The target is single-strand DNA-binding protein from Nonomuraea: MDHNDVQLTGKLSGAPEHREMPSGDTQTAWRLVVRRPQPRPRAVVDTIRCVTYDPDVTAFVEGLASGDRMEVSGAIRCRIYGPPHAKVWRYVVEVASATRAPVPAAEAVVTC

The starting antibody Fv, numbered sequentially along each chain: VH: EVQLVESGGGLVKPGGSLKLSCAASGFSFKYYAMSWVRQTPEKRLEWVAMIMAITGPKYYPDSVKGRFTISRDNAKNTLYLQMSSLRSEDTAMYYCARRKNGGTYDYWGQGTLVTVSS VL: DIQMTQSPASQSASLGESVTITCLASQTNEEYYAWYQQKPGKSPQLLIYAVDILADGVPSRFSGSGSGTKFSFKISSLQAEDFVSYYCQQHLDTPATFGGGTKLEIK

Here is the predicted structure of the unmutated complex.
């Protein structure tokens, strides 16, 4: 079996959105903002699109507010669009599990 | 633990109406699609209604379309089936079933019996 | 809609034997088939989904296999509690459709 395993920690950006799939499943999608450890003058983030078909993950993400932190585990999925000579590659993380994550020390006020 | 408990079955004359309820507990009911599946006296399993999670689009086979209405009350964690214009072929044990993503039914209630007879 | 033809409708077997139940789908290029067990007076219970994946808590004597339109369910080393009814299901499309069932009877 090939290996595809993704773990991310970041902030929920915006509200999750739901789509009804022809299969009868509900897809829930959200943006996860992941901070890169970059030199201080420029903070660089990656905005990662996450999706789930698991109702328990959906319930969890719906319980979060924008800016709340979460840890996700899942797999990266790629979908390719367009004609053979003008393909567009789209990546999402399909989330199998999610939990709350602590606020990073860099965002907390520290006196030491 | 997941629990599904059906109620509201009984004996009804042809052309009559009946409303079934299914009380759900132990899971995030709002975010699960739910179905009613019936088992006829001949022991055949037949899907009769589905309501999707959250926004709740509803689906029916032709055999019950226009006569049955599935609904949900997410605040009360309760699934309903309103049946009208009942026929003898609607006689069955009616199960409430939780739809797992991918389309299987991982939890079923005990069932409630509906008998349509003169 | 995908029609499911399940065979046999009934089968007799002895304890410790193995049995195989078959479902034929009217069409498919997908592997979305499930098997349910139903004990007398009880609701169905999911045993296998996606052709060959055991649901949680299901003993390893149960197995599924198949491809295309022919899907099989096997019980190895039959136990007394296994002499009940079994149903296949396609779970690719809504509406879900079920096979006609197989009653397994002790010899």
């Amino acid at each position: 079996m090939d290996h595809n395993d993704v773990q991310l920690t970041g902030k929920l950006s915006g509200a999750p959105e739901h789509r009804e799939m022809p299969s009868g499943d509900t897809q829930t999608a959200w943006r996860l903002v992941v901070r890169r450890p970059q030199p201080r003058p420029r903070a660089v983030v990656d905005t990662i699109r996450c999706v789930t078909y698991d109702p328990d993950v959906t319930a969890f993400v719906e319980g979060l507010a924008s800016g709340d932190r979460m840890e996700v585990s899942g797999a990266i999925r790629c979908r390719i669009y367009g004609p053979p000579h003008a393909k567009v590659w789209r990546y999402v993380v399909e989330v199998a599990s999610a939990t709350r994550a602590p606020v990073p020390a860099a965002e907390a006020v520290v006196t030491c | 633990e997941v629990q599904l408990v059906e109620s509201g079955g009984g004996l009804v004359k042809p052309g009559g109406s009946l409303k079934l309820s299914c009380a759900a507990s132990g899971f995030s009911f709002k975010y699960y699609a739910m179905s009613w599946v019936r088992q006829t006296p001949e022991k055949r399993l037949e899907w009769v209604a589905m309501i999707m999670a959250i926004t709740g689009p509803k689906y029916y086979p032709d055999s019950v379309k226009g006569r049955f209405t599935i609904s949900r009350d997410n605040a009360k964690n309760t699934l309903y089936l309103q049946m009208s214009s009942l026929r003898s072929e609607d006689t069955a044990m009616y199960y409430c079933a939780r739809r797992k993503n991918g389309g299987t039914y991982d939890y079923w209630g005990q069932g409630t019996l509906v008998t349509v007879s003169s | 809609d995908i029609q499911m033809t399940q065979s046999p409708a009934s089968q007799s077997a002895s304890l410790g034997e193995s049995v195989t139940i078959t479902c034929l789908a009217s069409q498919t290029n997908e592997e979305y088939y499930a098997w349910y067990q139903q004990k007398p007076g009880k609701s169905p219970q999911l045993l296998i989904y996606a052709v060959d994946i055991l649901a949680d808590g299901v003993p390893s004597r149960f197995s599924g296999s198949g491809s295309g339109t022919k899907f099989s369910f096997k019980i190895s080393s039959l136990q007394a509690e296994d002499f009940v009814s079994y149903y296949c299901q396609q779970h690719l499309d809504t509406p879900a459709t079920f096979g006609g069932g197989t009653k397994l009877e002790i010899k």

All structures and outcomes here are computed, so each verdict reflects how a predicted interface is rated and not an experimental measurement.

## Design 1

Heavy-chain T55S + G102K + light-chain D93G is predicted to be helpful and becomes the incumbent, the design on which further swaps are made. Heavy-chain position 102, in CDR-H3, keeps its backbone hydrogen bond to target D25, while position 55 still lacks a stable partner. Light-chain G93 now grazes target P22 and S23. These small shifts single out no swap as the cause.

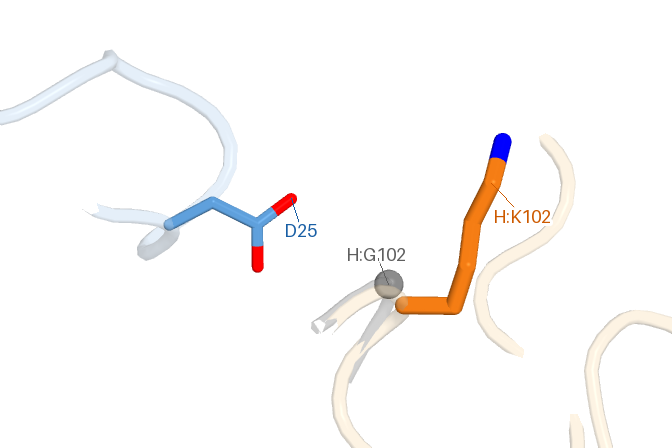
Heavy-chain G102K beside target D25, with the old residue gray, the new one orange and the target blue. These views use one predicted model apiece and draw its polar contacts as dashes; the description keeps to bonds found in a majority of the models.

## Design 2

The prediction for heavy-chain P57K + light-chain H91Q is helpful, and both swaps join the incumbent. In CDR-H2, K57 gives up proline's packing against target E20, but heavy-chain S55 now hydrogen-bonds to that glutamate. Light-chain Q91 brushes target S23, and neighboring L92 settles against it. The benefit may therefore come through the neighbors of the swapped residues.

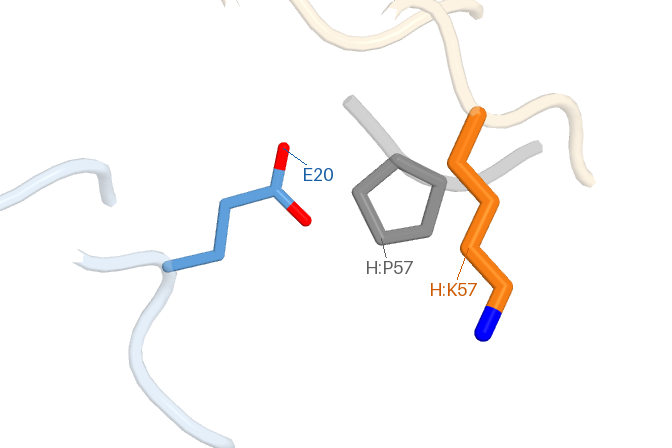
Heavy-chain P57K beside target E20.

## Design 3

Heavy-chain M52S + N101K is predicted to be harmful. S52 replaces packing on target E20 with a hydrogen bond, and K101 leaves target Y53 for a salt bridge with D54. Heavy-chain R99, however, loses its contacts with target S23 and G24. The new polar pairings apparently do not repay the rearrangement, and the incumbent stays.

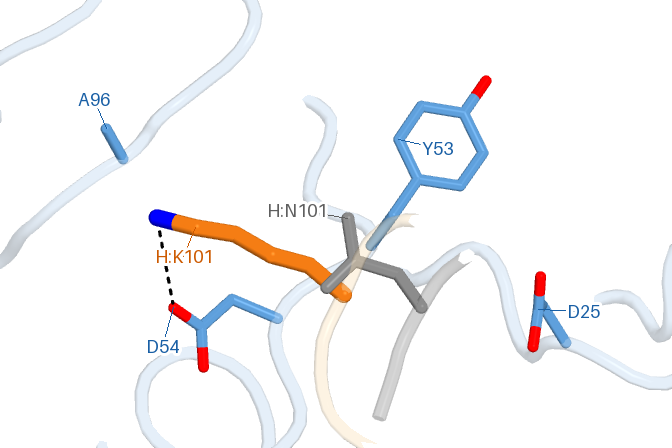
Heavy-chain N101K with target D25, Y53, D54 and A96.

## Design 4

Light-chain L92I + G93E comes out as harmful in the prediction. In CDR-L3, I92 hardly reaches target S23, where leucine rested, and E93 loses the backbone hydrogen bond that glycine can make to it. A β-branched side chain and the loss of a flexible glycine may keep the two loops from meeting closely.

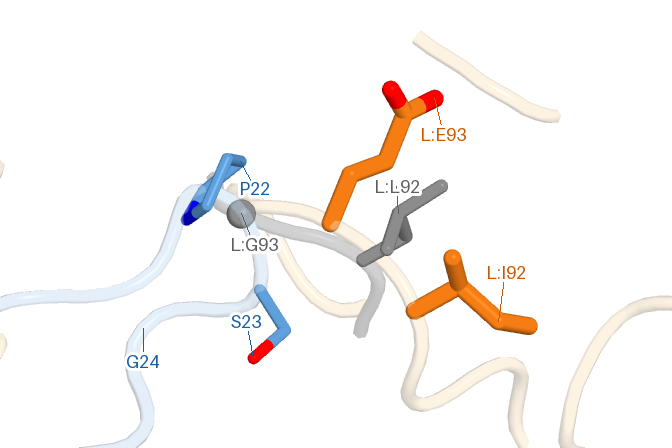
Light-chain L92I + G93E with target P22, S23 and G24.

## Design 5

Swapping in heavy-chain Y31F + K102N is predicted to be harmful. F31, in CDR-H1, lies against the target helix at T58, A59 and E62 just as tyrosine does, and N102 retains the backbone bond to target D25. The contacts do not explain the decline.

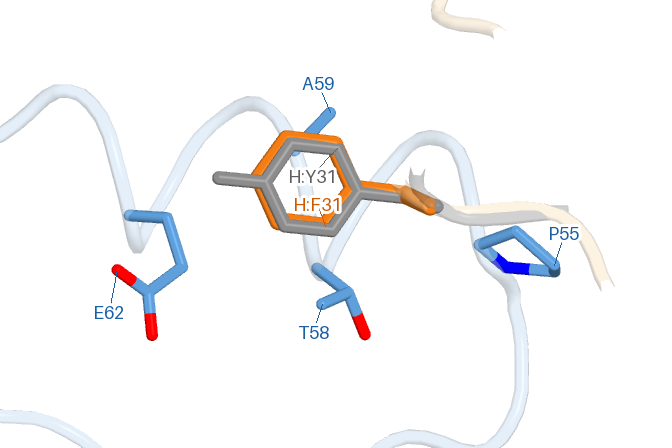
Heavy-chain Y31F with target P55, T58, A59 and E62.

## Design 6

A harmful effect is predicted for heavy-chain K102R + G103E. R102 packs against target D25 and Y53 and forms a salt bridge with E94, but loses the backbone bond to D25. Light-chain Y32 also releases target S23. E103 only skirts target D25, as glycine does, yet bringing two acids together may contribute.

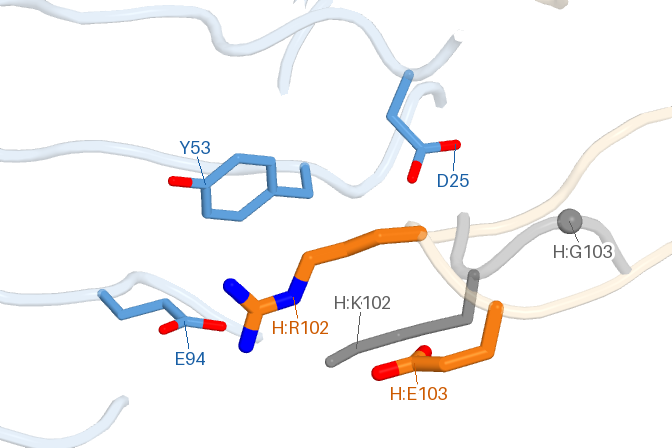
Heavy-chain K102R + G103E with target D25, Y53 and E94.

## Design 7

Heavy-chain Y31L + R99E is predicted to be very harmful. The complex can no longer be modelled reliably, so the new contacts are unknown. In the incumbent, Y31 covers the target helix and R99 pairs with target D25. Losing the ring, placing an acid near D25, or both could be responsible.

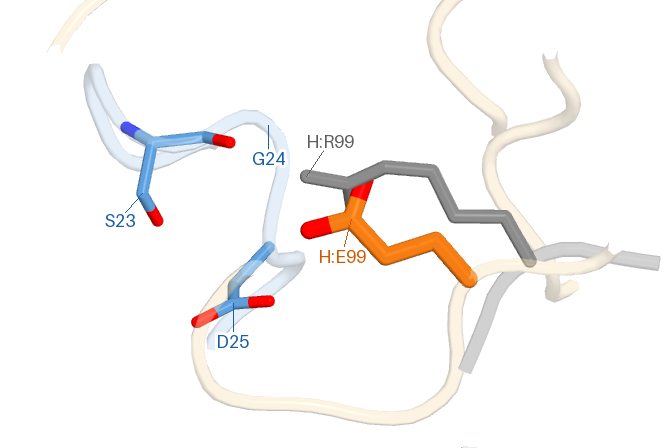
Heavy-chain R99E with target S23, G24 and D25.

## Design 8

Together, heavy-chain Y32I + light-chain Y32Q are predicted to be harmful. Isoleucine still touches target P55 but cannot supply tyrosine's hydrogen bond to D56, although heavy-chain S28 picks up that partner. Glutamine loses the light-chain tyrosine's packing and hydrogen bonds with target S23 and D25, and heavy-chain R99 loses its salt bridge. Either tyrosine could account for the cost.

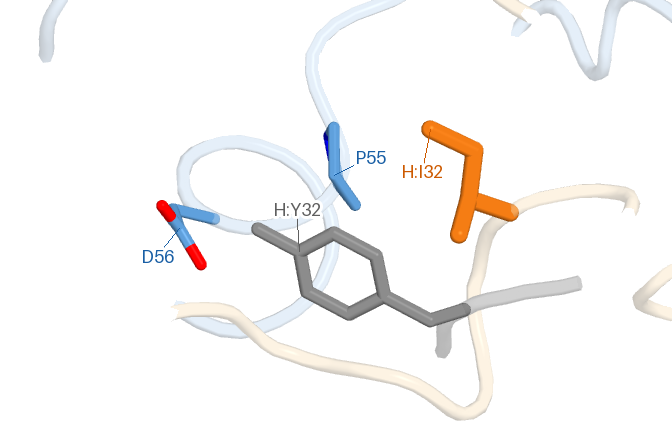
Heavy-chain Y32I with target P55 and D56.

## Design 9

The prediction for heavy-chain Y59K + K100D is strongly harmful. Y59 has only a glancing contact with target E20 to lose, whereas K100 forms a salt bridge with target D54. Aspartate breaks that pair and sits near target D25, which loses its bond to the heavy-chain K102 backbone. Charge reversal on an acidic surface is the likelier cause, though it is not tested alone.

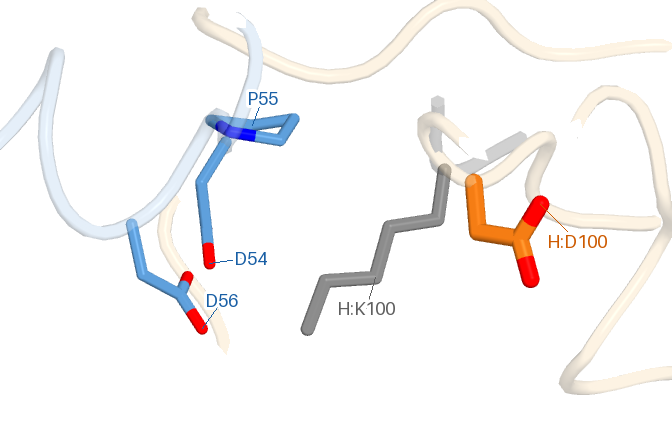
Heavy-chain K100D with target D54, P55 and D56.

## Design 10

Heavy-chain S28P + R99V is predicted to be helpful, giving a new incumbent. P28 rests on target D56 and A59, where serine only grazed A59. V99 surrenders arginine's hydrogen bonds and salt bridge but stays against target G24, now joined by heavy-chain A33 and M50. Nonpolar packing at the two sites seems to outweigh the lost polar contacts.

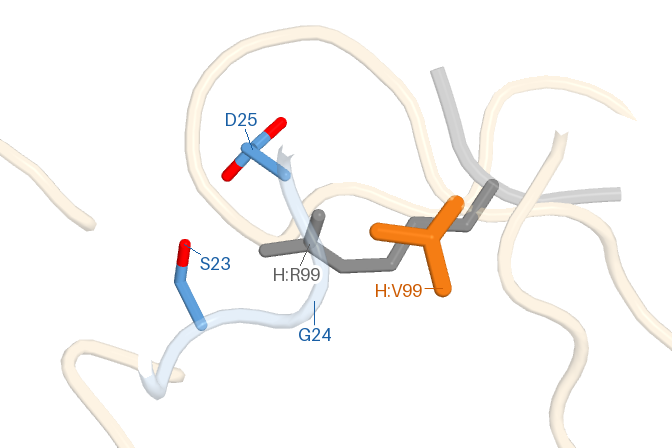
Heavy-chain R99V with target S23, G24 and D25.

## Design 11

Heavy-chain M50H + A53K + light-chain G93W is predicted to be severely harmful, and no dependable arrangement of the complex emerges. In the incumbent, M50 lies against target S23 and G24, while A53 just reaches target E20 and G93 skims target P22 and S23. Enlarging the two small residues may cause crowding, but this remains conjecture.

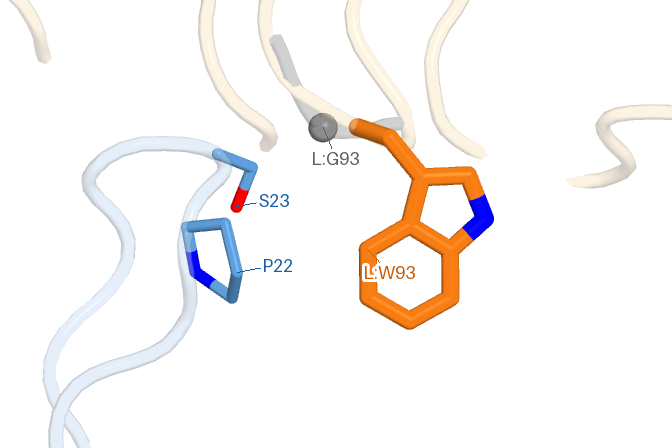
Light-chain G93W with target P22 and S23.

## Design 12

A very harmful result is predicted for heavy-chain P28Y + Y32M + V99H. Y28 adds contact with target P55 and H99 stays on target G24, but M32 loses both packing and hydrogen bonding to target D56. Heavy-chain K100 also parts from target D54 and P55. A weaker hold on the start of the helix is a plausible reason.

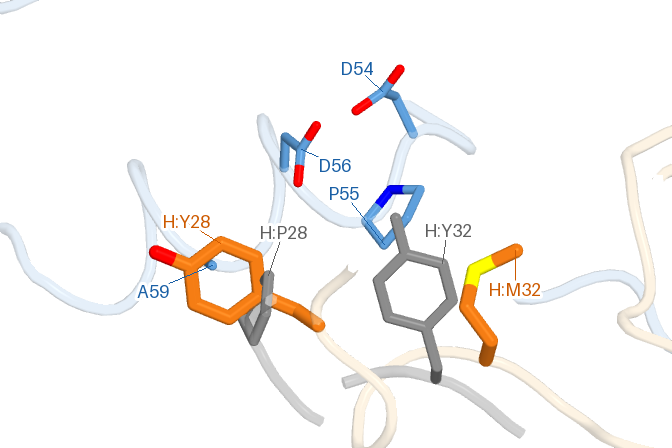
Heavy-chain P28Y + Y32M with target D54, P55, D56 and A59.

## Design 13

Heavy-chain K102R + light-chain Y32P is predicted to be harmful. R102 keeps its backbone bond and adds packing on target D25 and Y53. In CDR-L1, however, proline loses tyrosine's contact with target S23, and light-chain Q91 and L92 lose their hydrogen bonds to that serine. Its release probably outweighs what arginine adds.

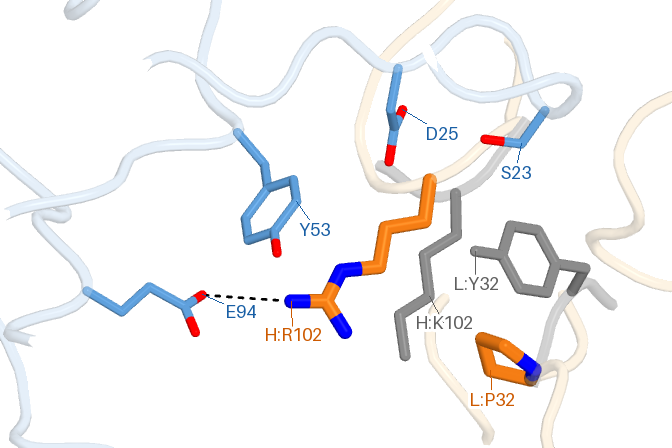
Heavy-chain K102R + light-chain Y32P with target S23, D25, Y53 and E94.

## Design 14

Heavy-chain M52L + I54L + light-chain D52S is predicted to be harmless, with no real gain, so the incumbent stays. L52 keeps target E20 but loses G24, and L54 reproduces isoleucine's contacts with target H18 and E20. Light-chain position 52 has no lasting contact either way. CDR-H2 appears to tolerate similar hydrophobic residues here.

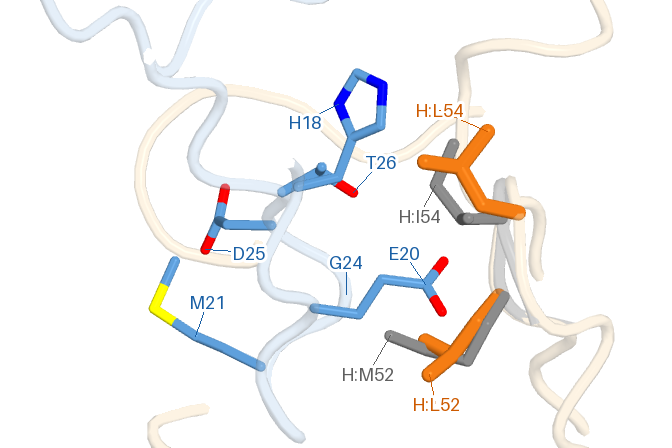
Heavy-chain M52L + I54L with target residues including H18, E20 and G24.

## Design 15

For heavy-chain Y31E + G103L, the predicted effect is very harmful, and the antibody's placement becomes uncertain. Glutamate replaces the ring on the target helix and may be repelled by target E62. Leucine replaces a glycine whose backbone bonds to target D25, possibly distorting CDR-H3. The two effects cannot be separated.

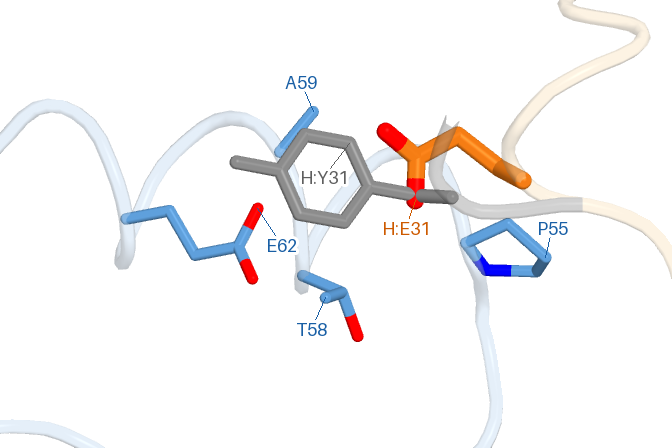
Heavy-chain Y31E with target P55, T58, A59 and E62.

## Design 16

Heavy-chain Y32F + K102S + light-chain L92F is predicted to be strongly harmful. F32 still packs against target P55 and D56 but lacks the hydroxyl to bond with D56. S102 preserves the backbone bond to target D25, while F92 loses the one to target S23. Losing hydrogen bonds at both the helix and the loop may explain the large drop.

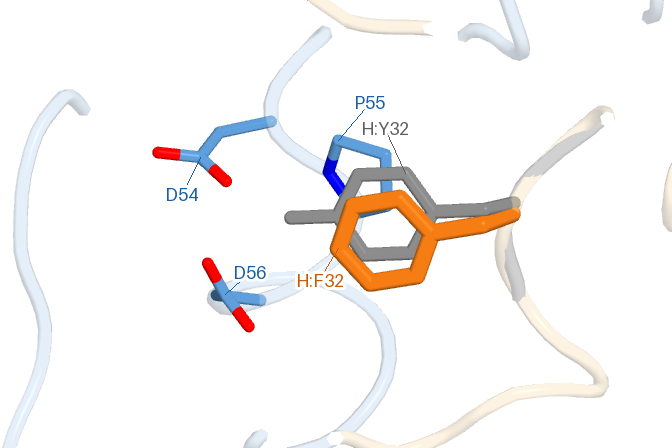
Heavy-chain Y32F with target D54, P55 and D56.

## What the target wants

The best overall is design 10, predicted to be far better than the start. It carries heavy-chain S28P + T55S + P57K + R99V + G102K and light-chain H91Q + D93G.

Final sequence: VH: EVQLVESGGGLVKPGGSLKLSCAASGFPFKYYAMSWVRQTPEKRLEWVAMIMAISGKKYYPDSVKGRFTISRDNAKNTLYLQMSSLRSEDTAMYYCARVKNKGTYDYWGQGTLVTVSS VL: DIQMTQSPASQSASLGESVTITCLASQTNEEYYAWYQQKPGKSPQLLIYAVDILADGVPSRFSGSGSGTKFSFKISSLQAEDFVSYYCQQQLGTPATFGGGTKLEIK

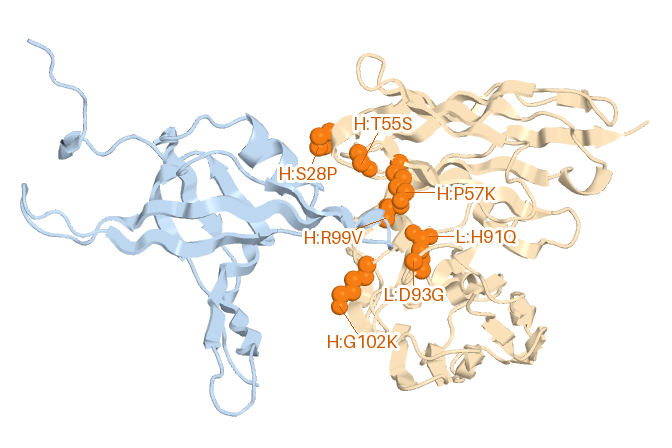
The final complex, with the target pale blue, the binder pale orange and side chains that differ from the start as orange spheres.

The predictions favor holding two features of the target at once. At its helix and the preceding D54, they favor heavy-chain proline at 28, tyrosines at 31 and 32 for packing and a hydrogen bond to target D56, and lysine at 100 for a salt bridge.

Around target S23 to D25, they favor close packing and backbone hydrogen bonds, with no need for a salt bridge from heavy-chain 99. Nonpolar heavy-chain A33, M50 and V99 meet target G24, the backbone of heavy-chain 101 to 103 bonds to target D25, and light-chain Y32, Q91 and L92 hold target S23. Nearby, target E20 suits hydrophobic residues at heavy-chain 52 and 54 and a hydrogen-bonding serine at 55.

The predictions disfavor acids at heavy-chain 31, 99, 100 and 103, replacement of the three main contact tyrosines, and large residues in place of heavy-chain G103 or light-chain G93. Because every design combines swaps, each single-position preference is an inference.